Mutating a minibinder against a lineage-specific thermal regulator protein

The binder covers a mostly helical surface on the lineage-specific thermal regulator protein from Euryarchaeota. Exposed tyrosines and an isoleucine offer places to pack, with basic side chains alongside and a stretch of strand at the edge.

Target sequence: MPLERLKKKLTTEVLWIYILSLLSRKSMYAYEVKAEIEKNFSFAPARITSYIVLYNLEKGGYVTSEWEDSENGRPNRKYYIITDSGKKLLKEGKSFINLVVSKIG

Starting binder, 65 residues in three helices: DNELLDMYAEFADDIPNKKLKKRMKSIVKRMRAAGDSASADLALQLAQVVVEVQQAEEEEKEANQ

On binder helix 1, L4, M7 and F11 lie across target Y55, Y51 and I48, while E10 and D14 add polar contacts. On helix 3, V50 and Q54 rest against target I48, and E57 pairs with target R47. All structures and changes in binding here are computed, with no measurement to confirm them. Each round mutates the current lead, initially this starting binder.

Round 1 tries I15T/Q54E. The prediction places it far below the current lead. Binder I15 has no lasting target contact, and Q54 leans on target I48. The variant cannot be placed reliably on the target, so there are no new contacts to explain the drop or to separate the two mutations.

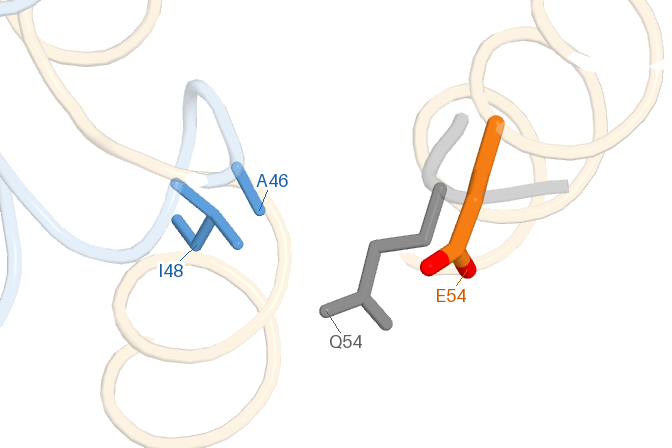
Q54E overlaid on the earlier pose near target A46 and I48, with the old side chain in gray, the new one in orange and target residues in blue. Throughout, dashed lines are the polar contacts of just the one model drawn; the description keeps to bonds found in a majority of the models.

Round 2 tries L44R/E60A. Compared with the current lead, this binder shows about the same predicted affinity. Neither helix 3 position engages the target before or after, which probably explains the tolerance. Elsewhere, hydrogen bonds to target R47 and the packing of Q54 against target I48 lapse at no evident cost. The starting binder stays.

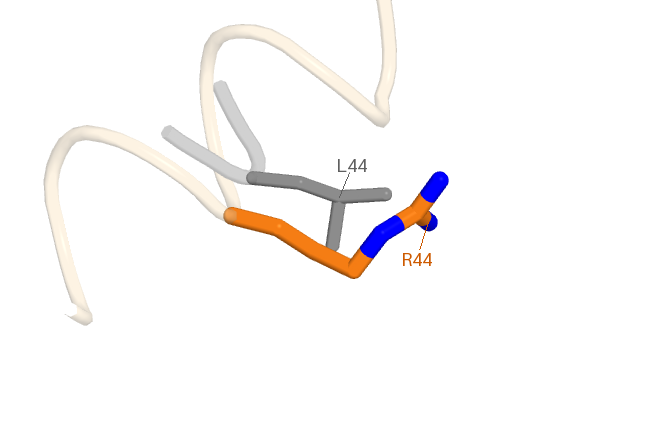
L44R, with no target residue near enough to draw.

Round 3 tries Q54K/E57F. Modelled binding suffers badly, and the pair is dropped. No dependable pose emerges. Binder E57 had given target R47 a salt bridge and a backbone hydrogen bond, which a phenylalanine side chain cannot supply, and a lysine at 54 may repel that same arginine.

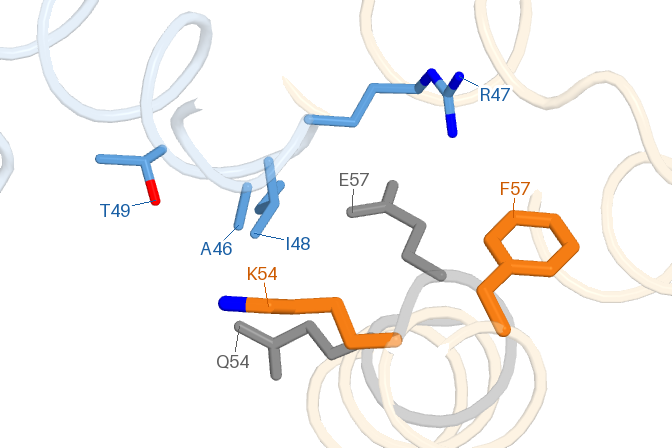
Q54K/E57F overlaid on the earlier pose, with target A46, R47, I48 and T49.

Round 4 tries F11Y/I15T. The model estimates that it boosts binding, and it becomes the current lead. Y11 keeps the ring packing against target R47, I48 and Y51, while T15 gains a hydrogen bond to R47 that the isoleucine side chain could not make. Binder P16 and D14 loosen from R47, and the D14 salt bridge moves to target R77. The rearranged polar contacts may help, though neither mutation is tested alone.

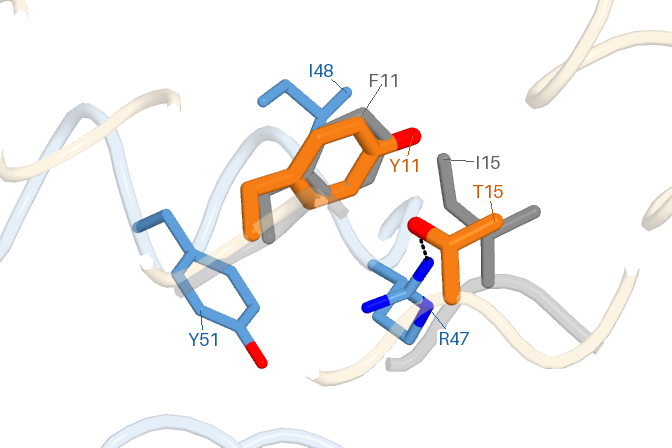
F11Y/I15T with target R47, I48 and Y51.

Round 5 tries L4F/D14S. This is expected to make the binder far inferior to the current lead. Binder L4 lies against target Y55. D14 nestles against target Y31 and Y51, hydrogen bonds to Y51 and pairs with R77. Serine lacks that charge and reach, a plausible cause, but the variant's placement is uncertain and L4F may contribute.

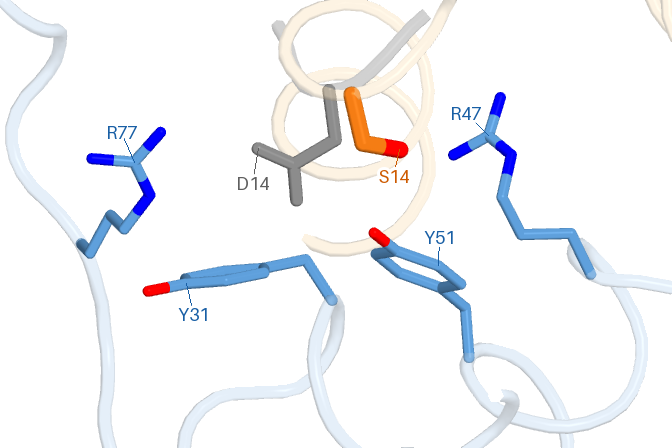
D14S overlaid on the earlier pose, among target Y31, R47, Y51 and R77.

Round 6 tries D14L/K61I. According to the prediction, the binder becomes much worse at holding the target, and it finds no convincing pose. Binder K61 only grazes target A44, so suspicion falls mainly on position 14. Leucine branches much like aspartate but cannot replace its polar bonds to target Y51 and R77.

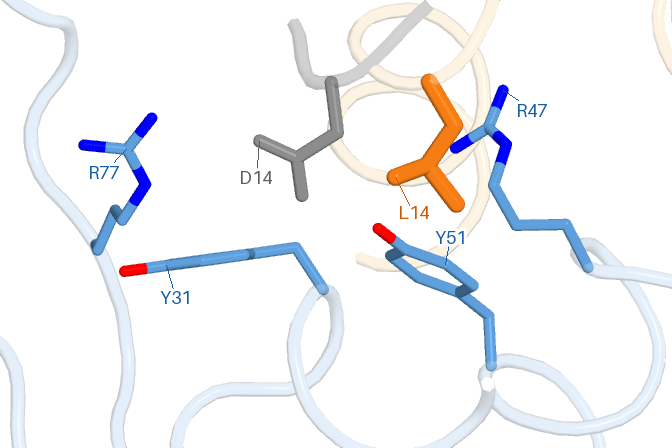
D14L on the earlier pose, beside target Y31, R47, Y51 and R77.

Round 7 tries L4W/D14Y. The calculation puts it far below the current lead, with the bound arrangement unresolved. Both positions face target tyrosines, where rings could in principle stack. Here the added bulk may crowd the interface, and Y14 also gives up the charge that paired with target R77.

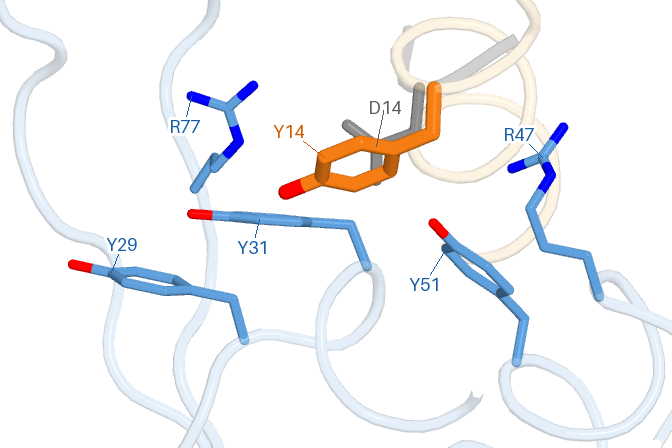
D14Y on the earlier pose, with target Y29, Y31, R47, Y51 and R77.

Round 8 tries D1E/E3N. Against the current lead, it shows a large loss of predicted affinity. Binder D1 had a hydrogen bond to target Y55 and a salt bridge with K59, but the longer E1 only brushes them. N3 loses the contact E3 had with Y55. The binder shifts, and D14 stops packing against target Y31 and Y51, suggesting that the N-terminus helps position helix 1.

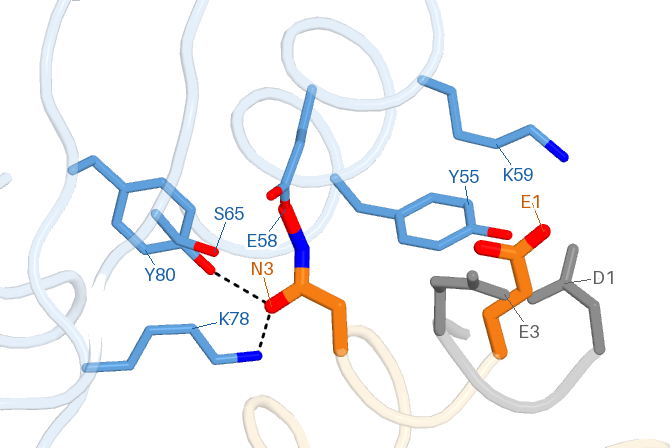
D1E/E3N with target residues including Y55, K59, K78 and Y80.

Round 9 tries Y11I/D14Q. Computed binding suffers heavily, and the pose is too uncertain to read. Isoleucine removes the ring that spanned target R47, I48 and Y51. Glutamine remains polar, but is longer than aspartate and offers no charge to target R77. Either change could account for the loss.

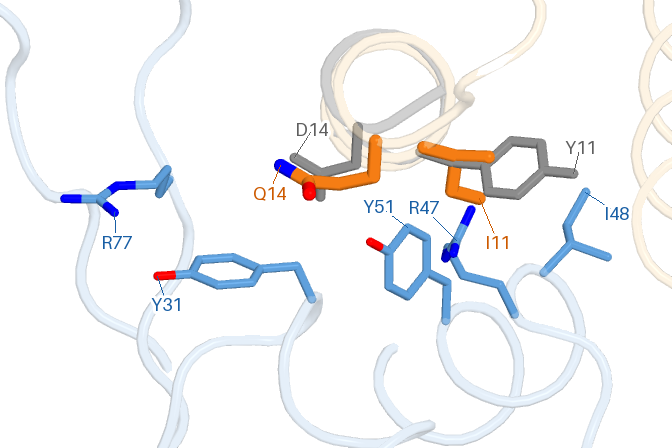
Y11I/D14Q with target Y31, R47, I48, Y51 and R77.

Round 10 tries E3G/V50I. The model estimates stronger binding, and both mutations join the current lead. G3 retains only a faint contact with target Y55. I50 meets target I48 as valine did, and its extra carbon may fill that hydrophobic contact better. Binder E10 also gains packing against target Y80. The credit cannot be divided between the mutations.

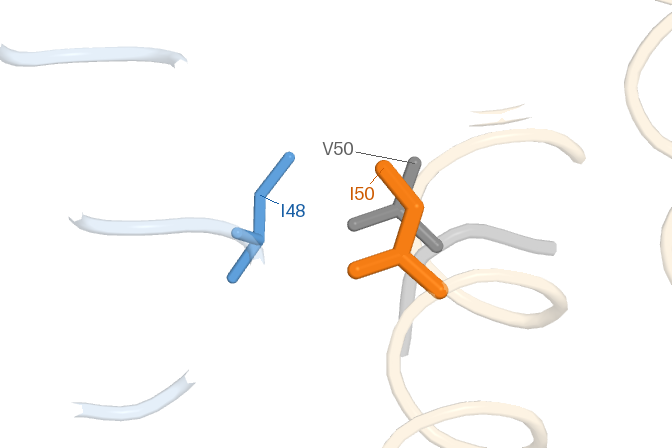
V50I beside target I48.

Round 11 tries E10A/D14N. The expected binding is far inferior to that of the current lead, and no trustworthy complex results. Binder E10 had packed against target Y51 and Y80, hydrogen bonded to Y80 and paired with K78. Alanine deletes that carboxylate, while asparagine keeps the shape of D14 without its charge. Leaving both target R77 and K78 unpaired is a likely cost.

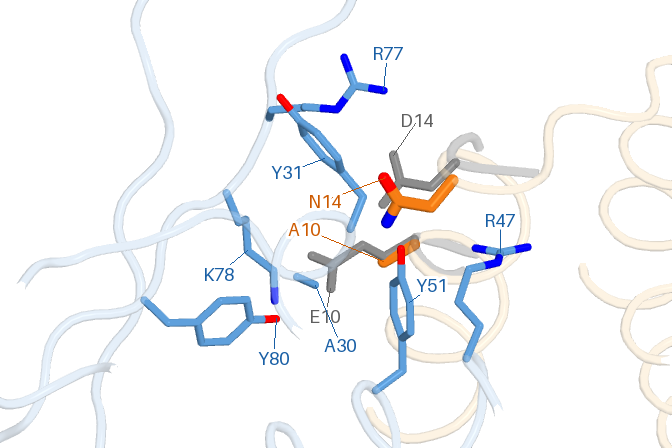
E10A/D14N on the earlier pose, with target residues including Y31, Y51, R77, K78 and Y80.

Round 12 tries Q54E/E62A. The prediction has the binder holding the target better, making this the current lead. Where Q54 only rested on target I48, E54 lies along A46, R47 and I48 and hydrogen bonds to the backbone of the latter two. A carboxylate suits such exposed amides at the start of a helix. Binder E58 gains a salt bridge with target K34, and E10 packs against target K78.

Position 62 stays off the interface, so Q54E is the likelier contributor. Q54E and I15T fared poorly together in round 1 yet now coexist, which suggests that their effect depends on the surrounding sequence.

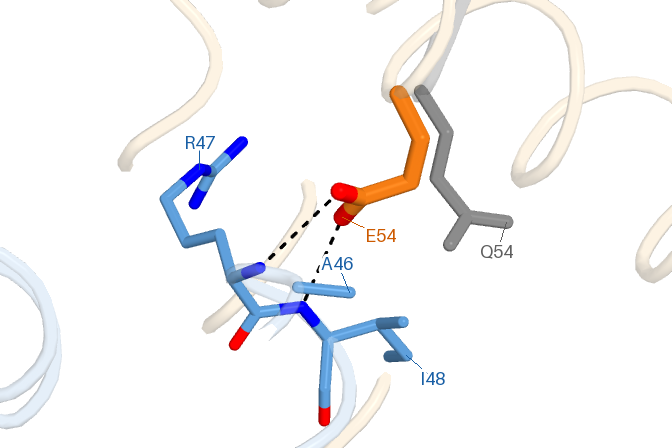
Q54E with target A46, R47 and I48.

Round 13 tries P16Q/E54D. The calculation places it about level with the current lead, which is retained. Q16 loses proline's marginal contact with target R47. The shorter D54 only skims target A46 and R47, without the backbone bonds, while binder D1 gains a salt bridge with target K59. Those backbone bonds thus appear dispensable, perhaps because the negative charge suffices or the new bridge compensates.

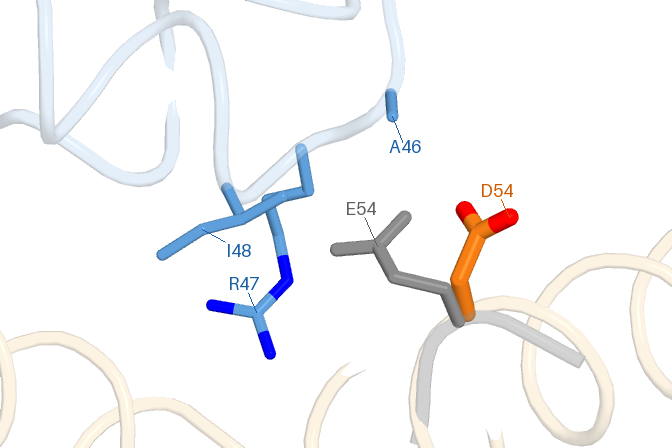
E54D with target A46, R47 and I48.

Round 14 tries L4I/D14I. Relative to the current lead, predicted affinity falls sharply. I4 still lies against target Y55, but I14 makes only glancing contacts and loses the bonds to target Y51 and R77. Binder E10 lets go of target Y80, and T15 loses its bond to target R47. A bridge from binder D1 to target K59 does not make up for this, and the pattern points to D14I.

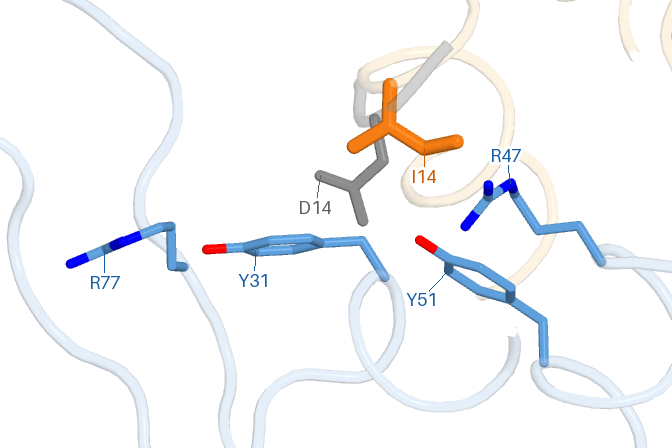
D14I among target Y31, R47, Y51 and R77.

Round 15 tries P16F/K61N. Binding suffers greatly in the model, which cannot settle on a pose. In the current lead, K61 forms a salt bridge with target E38 that neutral asparagine cannot keep. Binder P16 hardly meets target R47, but swapping a rigid proline for a bulky phenylalanine could disturb the loop carrying T15.

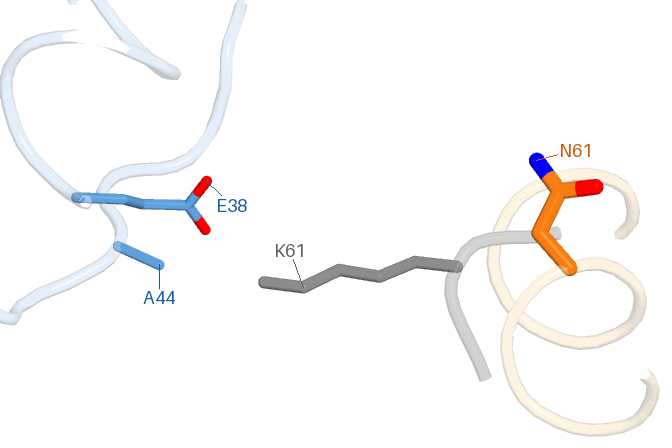
K61N on the earlier pose, near target E38 and A44.

Round 16 tries T15W/E54W. This is predicted to leave the binder far inferior to the current lead, with no reliable placement. Both original side chains hydrogen bond to target R47, and E54 also bonds to the backbone of target I48. Two large, uncharged indoles probably fit poorly around this polar spot.

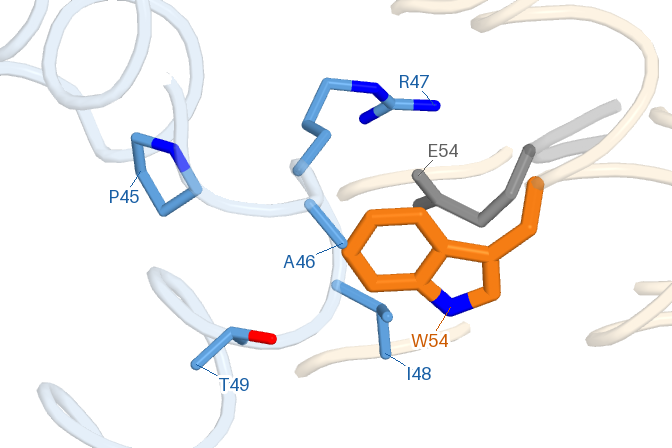
E54W on the earlier pose, along target P45 through T49.

Round 17 tries L4K/K29R. By the prediction, the binder holds the target much less well. K4 loses leucine's packing against target Y55, and the binder moves on the surface. Position 29, on helix 2, makes no lasting contact in either form, so putting a charge in place of hydrophobic L4 is the likelier cause.

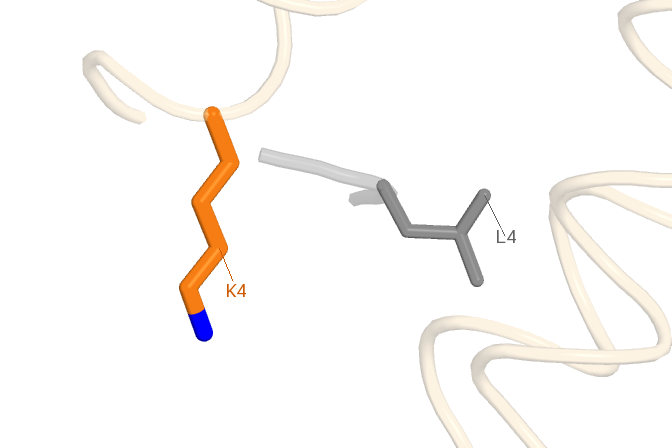
L4K with the old binder overlaid on the new pose and no target residue near enough to draw.

Round 18 tries E10D/E57W. The model estimates greatly diminished binding. D10 keeps the salt bridge with target K78 but loses its contacts with Y51 and Y80, suggesting that length matters as well as charge. W57 lies against target R47 in place of a salt bridge, and binder T15 loses its hydrogen bond to that arginine. Both mutations may share the cost.

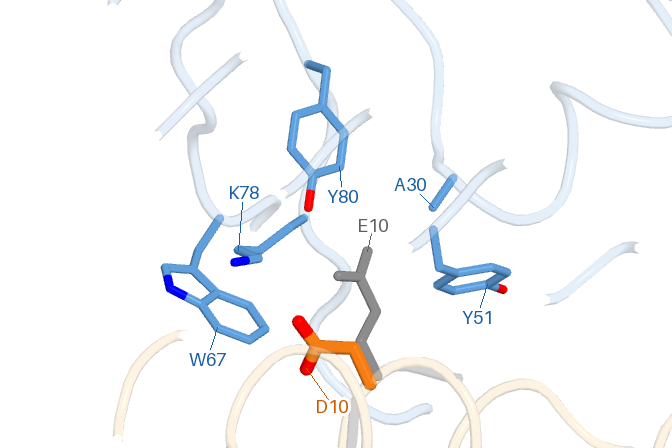
E10D with target A30, Y51, W67, K78 and Y80.

The best design is the lead from round 12, carrying E3G/F11Y/I15T/V50I/Q54E/E62A. It is predicted to bind far better than the starting binder, and its interface is modelled with confidence.

Final sequence: DNGLLDMYAEYADDTPNKKLKKRMKSIVKRMRAAGDSASADLALQLAQVIVEVEQAEEEEKAANQ

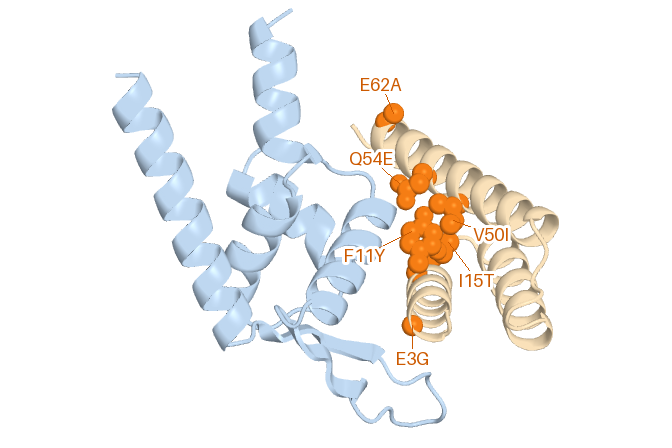
The final complex, with the target in pale blue, the binder in pale orange and side chains that differ from the start as orange spheres.

The predictions favor a hydrophobic strip over target I48, Y51, I52 and Y55, supplied by binder L4, M7, Y8, an aromatic ring at 11 and isoleucine at 50. Beside it they favor two acids of particular lengths: glutamate at 10 for target K78 and Y80, and aspartate at 14 for target Y51 and R77. Every replacement of D14 fares much worse, though each comes with a second mutation.

Around target R47, the preferred binder has threonine at 15, an acid of either length at 54 and glutamate at 57. At the edges, binder D1 meets target Y55, while binder E58 and K61 complement target K34 and E38. The predictions argue against neutralizing the acids at 10 and 14, placing lysine at 4 or 54, and trading the polar contacts for bulky rings. Since all mutations come in pairs, these preferences are best read together, as a packed center bordered by well-matched charges.